Mutations in a minibinder designed against signal recognition particle 19 kDa protein

The target is the 19 kDa protein of the signal recognition particle from Candidatus Verstraetearchaeota; the chain used may represent only one domain of it.

Target sequence: MSRDRNYLVVWPAYFDSQRTRLEGRKVPKALSVEAPSVELIYEVCKELGLAPILELDKRLPRSHWEKSGRVLIKKVKKKTDLLMEIGKALHDKSLALKLKPGSKSK

Starting binder, 68 residues: MSEEEKRREIIKIIIETVSSAIETYIDIIRMNPGKLSPEEKIRIGIRIITIAIITIINKIEELLRENQ

The predicted pose of the binder on its target:
Amino acid sequence: MSRDRNYLVVWPAYFDSQRTRLEGRKVPKALSVEAPSVELIYEVCKELGLAPILELDKRLPRSHWEKSGRVLIKKVKKKTDLLMEIGKALHDKSLALKLKPGSKSK
Amino acid sequence: MSEEEKRREIIKIIIETVSSAIETYIDIIRMNPGKLSPEEKIRIGIRIITIAIITIINKIEELLRENQ
């Protein structure tokens, strides 16, 4: 099995267009989707060849009352580059892709 | 591409995507042993089916666009 120390932790909050960067979003809203499921993130990572592991019982530390799950991926390049690739793939795949981010909600 | 080739490619897209969705569901269950209620398993399955449908639609749209 893979080594525990060669992975990056990826949370759904990283790509959630409904969150500010202070609230945990780590990519531009143009590379985000509304409330992405951890399963969608897992599938995108699998398609990108990142060997994802899905942990459904994990909670983001500052949101311990929310059971969001997380994805562990192989660190094959810089974290910021990987997050941008995942965000682009999420945006391209999601049904929310047909609803433009930044439309007049809120 | 002929109509027959288009039909074969669409069938291939559906079969491959459904097979991948089943594998993903099995992988997720295996990765989380003893951590999932029956209700949670149903919810995960619904999400995976939804993702598979999106994937099929996107791939069919791509196929049709390439043949214009």

The target site comprises a helical stretch from Val38 to Glu47, a strand from Ile53 to Glu55, the adjoining loop residues, and a second helical patch around Lys93 and Leu97. All structures and outcomes below are computed by a structural model and, however plausible, have not been verified by experiment. Mutations always refer to the binder. Each variant is made from, and compared with, the current lead, which is initially the starting design.

Variant 1. Glu40Arg reverses a charge in the binder's second helix. The starting design has no reliable placement on the target, so Glu40 has no known partners. Predicted binding is reduced. The variant cannot be placed reliably either, leaving no contacts to explain the difference, and it is dropped.

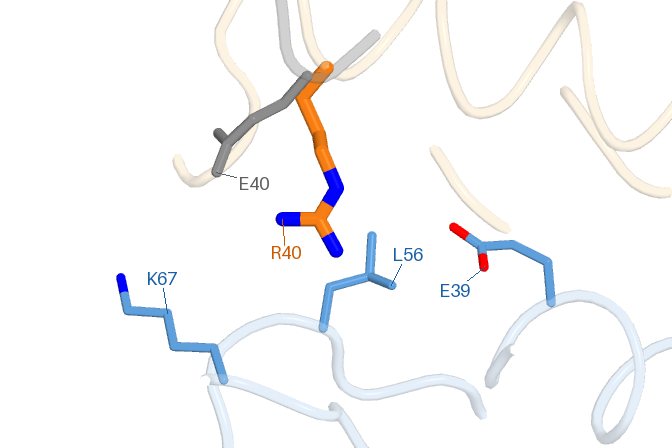
Glu40Arg with target Glu39, Leu56 and Lys67; in close-ups the old side chain is gray, the new one orange and target residues blue. In every panel, a dashed line is a polar contact in that particular model; the discussion ignores those that don't recur across predictions.

Variant 2. Glu40Gln/Ile51Phe/Ile54Glu removes a charge, adds an aromatic ring and replaces a hydrophobic residue with an acid, all in the second helix. None of the original residues has assignable contacts. The combination is a poorer predicted binder. Its position remains uncertain, no single mutation can be blamed, and the starting design stays the lead.

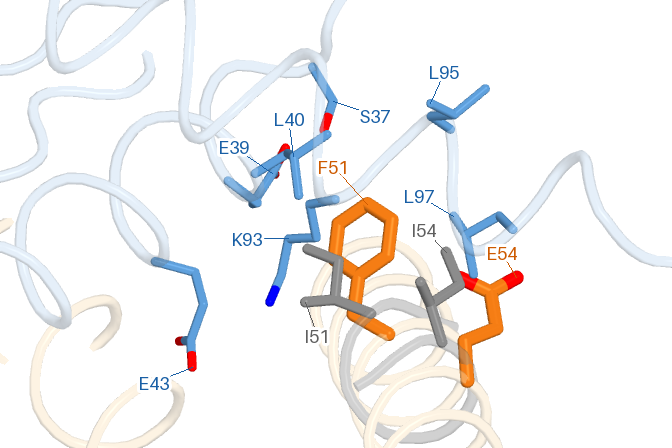
Ile51Phe and Ile54Glu with target residues including Glu39, Leu40, Glu43 and Leu97.

Variant 3. Ile44Ser exchanges a branched hydrophobic residue of the second helix, again without known partners, for a small polar one. Predicted binding is improved. The binder now takes a defined position, with Ser44 hydrogen-bonded to target Glu39. A hydroxyl probably suits this carboxylate better than a hydrocarbon, which can shield it from water but cannot bond to it. This variant becomes the current lead.

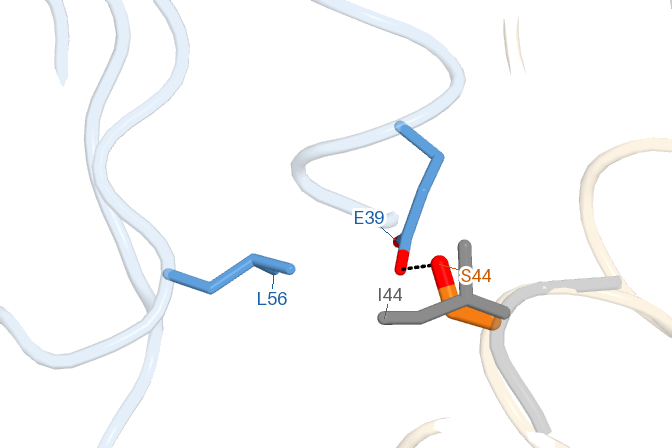
Ile44Ser with target Glu39 and Leu56.

Variant 4. Leu36Glu/Thr50Val/Ile51Met alters the loop between the binder's helices and two second-helix positions. In the lead, Leu36 rests on target Leu56, Thr50 grazes target Lys100, and Ile51 lies against target Glu39, Leu40 and Glu43. Predicted affinity is much lower, and the defined binding mode is lost. An acid is a plausible mismatch for the hydrophobic Leu56, but the mutations are not separated here. None is retained.

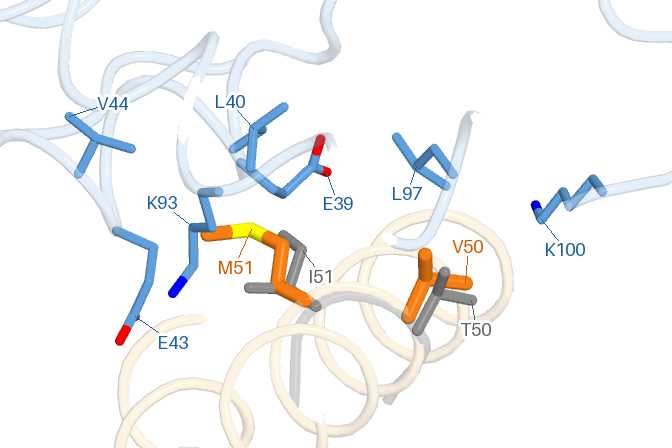
Ile51Met and Thr50Val, laid onto the earlier design's pose, with target residues including Leu40, Glu43 and Lys100.

Variant 5. Ile51Met alone places a flexible, unbranched side chain where isoleucine meets target Glu39, Leu40 and Glu43. The calculation disfavors it, and the model no longer settles on a binding mode. Methionine is also hydrophobic, so the compact, branched shape of isoleucine may be what counts. The loss is smaller than in variant 4, suggesting that Leu36Glu, Thr50Val or both add to the cost there. Ile51 stays.

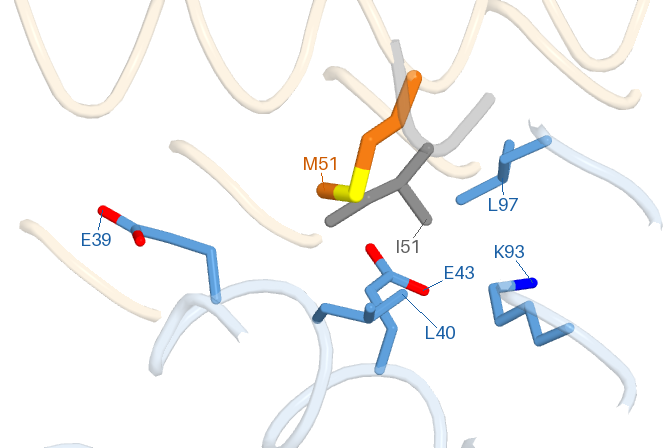
Ile51Met with target Glu39, Leu40, Glu43, Lys93 and Leu97.

Variant 6. Lys35Arg keeps the positive charge of a loop residue that lies against target Asp57 and forms a salt bridge with it. The result is a poorer predicted binder, with no dependable placement. Charge alone is evidently insufficient; the broad guanidinium group may fit less well than the slender lysine. The lead is kept.

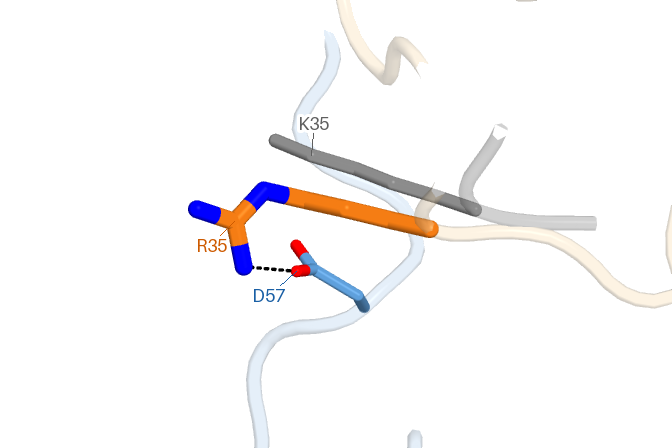
Lys35Arg with target Asp57.

Variant 7. Ser44Asn/Arg47His/Ile48His changes a cluster of second-helix residues around target Glu39. Ser44 hydrogen-bonds to that glutamate, Arg47 forms a salt bridge with it while also touching target Ser37, and Ile48 packs against it. Predicted binding is sharply reduced, and the binder's position becomes uncertain. Histidine is shorter than arginine and mostly neutral, so loss of the salt bridge is one likely cause, though any of the mutations could contribute. The set is discarded.

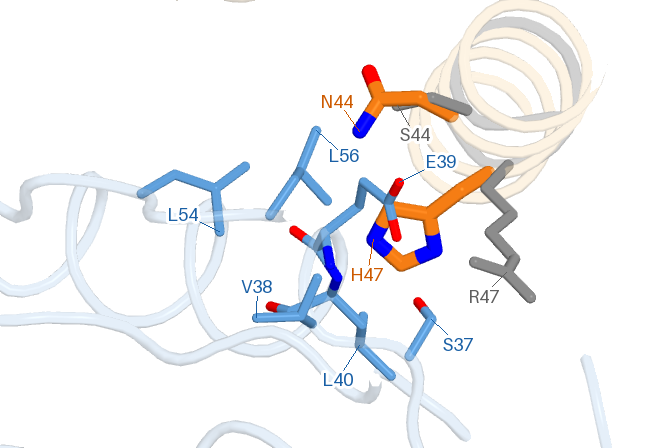
Arg47His and Ser44Asn, laid onto the earlier design's pose, with target residues including Ser37 and Glu39.

Variant 8. Lys35Met/Ser44Asn/Arg47Asp replaces the lysine paired with target Asp57, together with the serine and arginine that engage target Glu39. The calculation strongly disfavors this combination and yields no trustworthy complex. Methionine cannot form a salt bridge, and Asp47 would bring a negative charge close to Glu39. Poorer charge complementarity is a reasonable inference for the group as a whole, which is not carried forward.

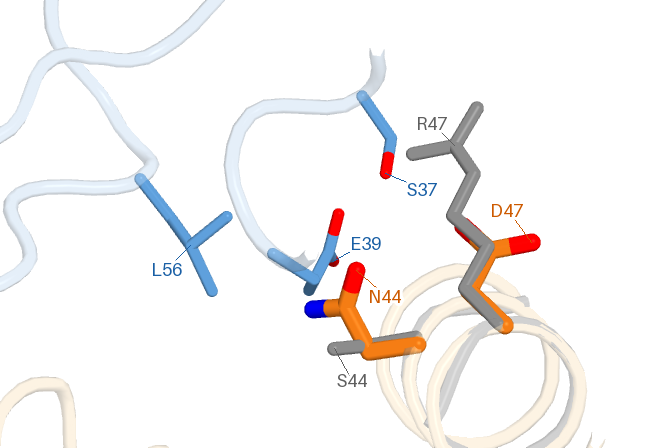
Arg47Asp and Ser44Asn, laid onto the earlier design's pose, with target Ser37, Glu39 and Leu56.

Variant 9. Met31Tyr/Asn32Phe/Lys35Met spans the end of the first helix and the loop. Met31 packs against target Tyr42 and Leu54, Asn32 hydrogen-bonds to the backbone of target Leu54 and Leu56 and touches Leu56, and Lys35 pairs with target Asp57. The variant is a far poorer predicted binder, without a settled position. Phenylalanine cannot reproduce the amide's hydrogen bonds, and the added rings may crowd the target strand, although the individual effects are unresolved. The lead stands.

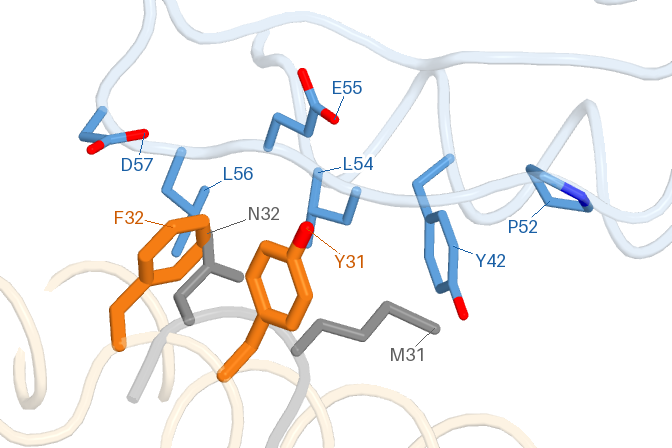
Asn32Phe and Met31Tyr with target residues including Tyr42, Leu54 and Leu56.

Variant 10. Ile51Glu introduces an acid in place of the isoleucine that contacts target Glu39, Leu40 and Glu43. Predicted affinity is lower, and no reliable binding mode remains. The carboxylate would probably be repelled by the target glutamates and pack poorly on Leu40. Together with variant 5, this points to a need for both hydrophobicity and shape, and Ile51 is retained.

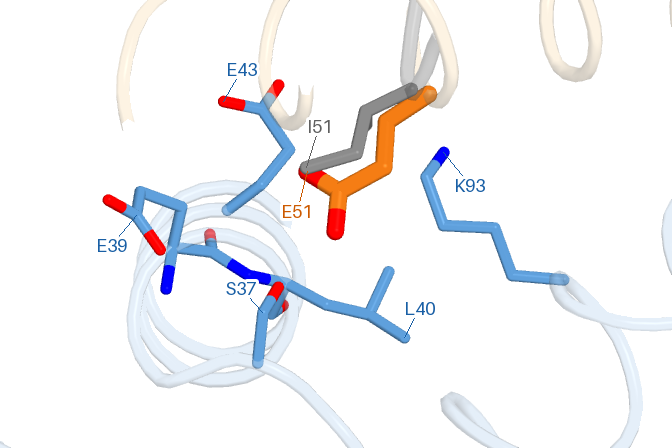
Ile51Glu, laid onto the earlier design's pose, with target residues including Glu39, Leu40 and Glu43.

Variant 11. Thr24Ser removes a methyl group from a first-helix residue that leans on target Tyr42 and hydrogen-bonds to target Lys46. Predicted binding is greatly improved. Ser24 gives up the Tyr42 contact but hydrogen-bonds to both Glu43 and Lys46. Lys46 also gains hydrogen bonds with binder Ser20, including one involving the backbone, and a salt bridge with binder Glu23, while binder Asn32 loses its packing on target Leu56. The smaller side chain may let the first helix settle into a position that completes this polar network. The variant becomes the current lead.

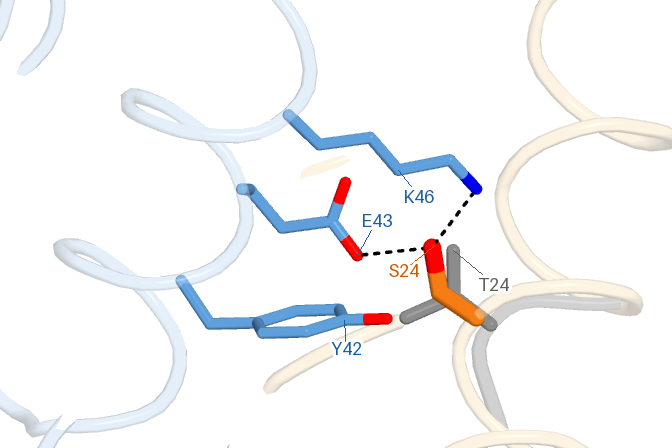
Thr24Ser with target Tyr42, Glu43 and Lys46.

Variant 12. Leu36Tyr/Ile48Met/Asn58Asp touches separate parts of the interface. Leu36 sits on target Leu56, Ile48 lies against target Glu39 and Glu43, and Asn58 only brushes target Lys93 and Ala96. Predicted affinity falls steeply, and the complex is no longer well defined. Reshaping the hydrophobic contacts at positions 36 and 48 could account for this, but no mutation is isolated. All are dropped.

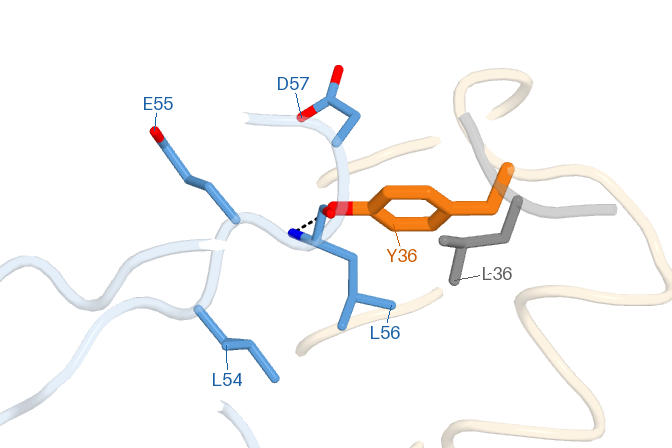
Leu36Tyr with target Leu54, Glu55, Leu56 and Asp57.

Variant 13. Ser24Arg puts a long, positively charged side chain in place of the serine bonded to target Glu43 and Lys46. It is strongly disfavored by the calculation, which cannot place the binder with confidence. Although arginine could in principle pair with Glu43, it probably lacks room and would face the like charge of Lys46. The predicted preference for serine over threonine also suggests a tight space. Ser24 stays.

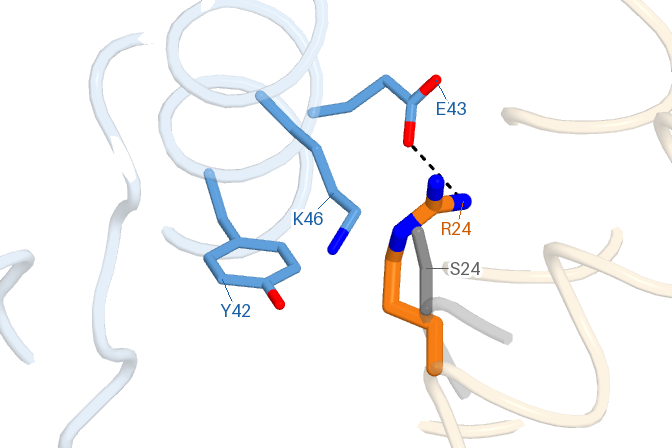
Ser24Arg with target Tyr42, Glu43 and Lys46.

Variant 14. Asn58Tyr enlarges a second-helix residue that makes only glancing contact with target Lys93 and Ala96. Predicted binding is essentially unchanged. Tyr58 packs against target Asp92 and Ala96, and binder Asn32 regains its packing on target Leu56. This position seems peripheral enough to accommodate a ring without benefiting from it, and the lead keeps Asn58.

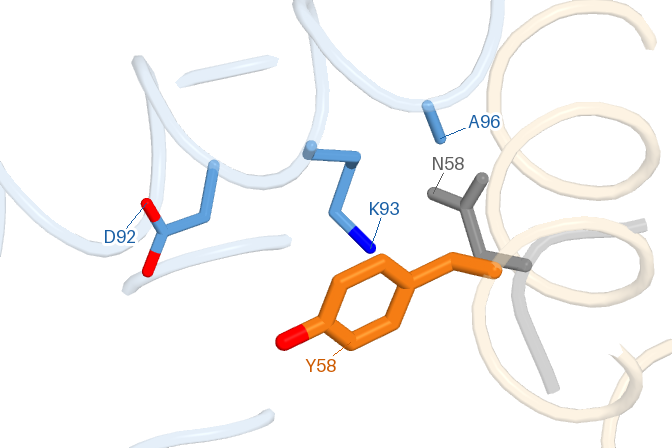
Asn58Tyr with target Asp92, Lys93 and Ala96.

Variant 15. Arg30Glu reverses the charge of a first-helix residue that has no persistent contact with the target. The variant is a much poorer predicted binder and loses its defined placement. Direct contacts do not explain this. Longer-range repulsion from the acidic residues of the site, or an effect on the binder's own structure, is possible. Arg30 is kept.

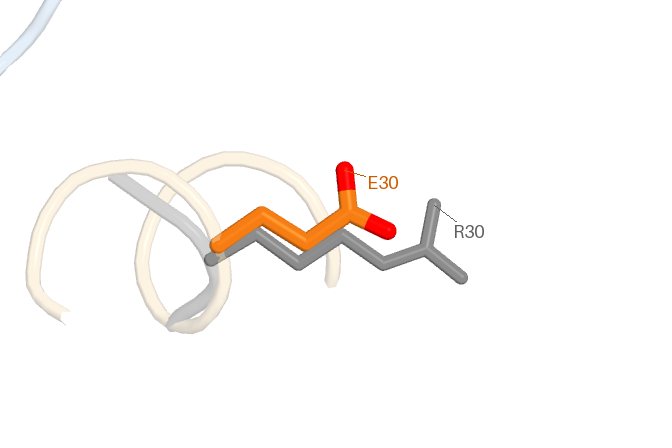
Arg30Glu, laid onto the earlier design's pose, with no target residue near enough to be drawn.

Variant 16. Asn32Ile substitutes a hydrophobic side chain for the loop amide that hydrogen-bonds to the backbone of target Leu54 and Leu56. Predicted binding is greatly reduced, and the binding mode becomes uncertain. Isoleucine, like phenylalanine in variant 9, has no side-chain donor or acceptor, so the target's backbone groups are probably left without a partner. The loop's shape may suffer as well. The lead retains Asn32.

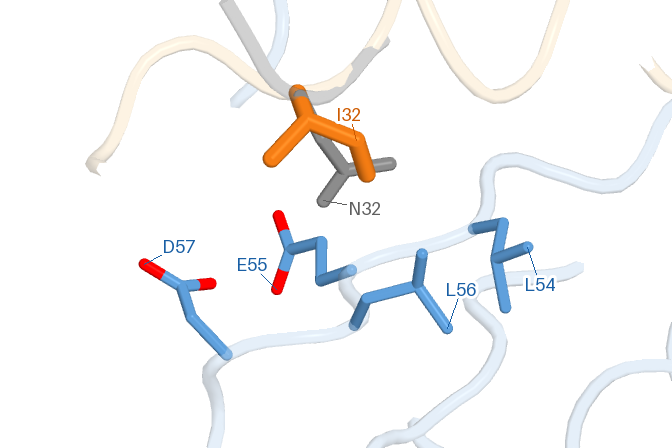
Asn32Ile with target Leu54, Glu55, Leu56 and Asp57.

Variant 17. Val18Thr/Glu23Gln/Glu40Arg changes both helices. Val18 has no lasting target contact, while Glu23 forms a salt bridge with target Lys46 and Glu40 forms one with target Lys67. Predicted affinity is higher. Thr18 still makes no steady contact and Gln23 only skims Lys46, but Arg40 now forms a salt bridge with target Glu39, and binder Asn32 again packs on target Leu56. The added pairing with Glu39 may help, although no mutation can be credited alone. Glu40Arg by itself is disfavored in variant 1, so any benefit probably depends on the surrounding sequence. This variant becomes the current lead.

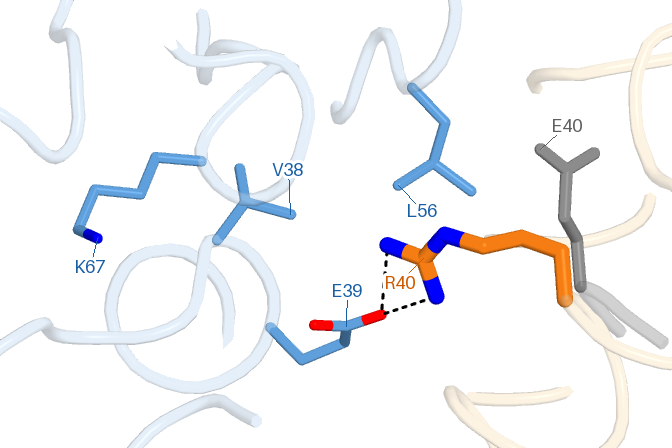
Glu40Arg with target Val38, Glu39, Leu56 and Lys67.

The best design overall is variant 17, which carries Val18Thr/Glu23Gln/Thr24Ser/Glu40Arg/Ile44Ser. It is a far better predicted binder than the starting design, and its interface is modelled with confidence.

Final sequence: MSEEEKRREIIKIIIETTSSAIQSYIDIIRMNPGKLSPERKIRSGIRIITIAIITIINKIEELLRENQ

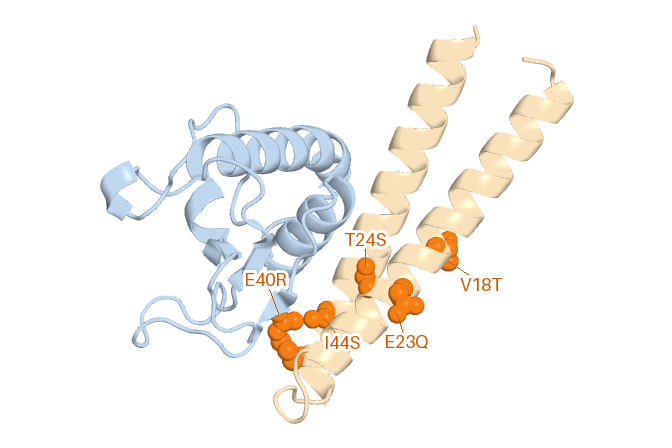
The final complex, with the target pale blue, the binder pale orange and side chains that differ from the start shown as orange spheres.

For this target, the predictions favor small hydroxyl side chains opposite the charged face of the site's helix. Binder Ser44 bonds to target Glu39, Ser24 to target Glu43 and Lys46, and Ser20 to Lys46. Serine is preferred to isoleucine at position 44, and to threonine or arginine at position 24. Binder Arg47 and Arg40 supply positive charge around Glu39, though the support for each comes only from combined mutations.

At the target strand, the predictions favor an amide that can bond to the backbone, as binder Asn32 does at Leu54 and Leu56, with lysine rather than arginine at position 35 beside target Asp57. Aliphatic side chains provide the surrounding packing: binder Ile28 and Met31 on target Tyr42 and Leu54, Leu36 on Leu56, Ile48 on Glu39 and Glu43, and Ile51 on those glutamates and Leu40. At the target's second helical patch, binder Ile54 rests on Leu97 and Thr55 bonds to Lys93, while a ring at position 58 brings no predicted gain.

The calculations argue against bulk at position 24, a hydrophobic residue at 32, and methionine or glutamate at 51. They also disfavor an acid at position 30, a reminder that a residue with no steady target contact can still affect predicted binding.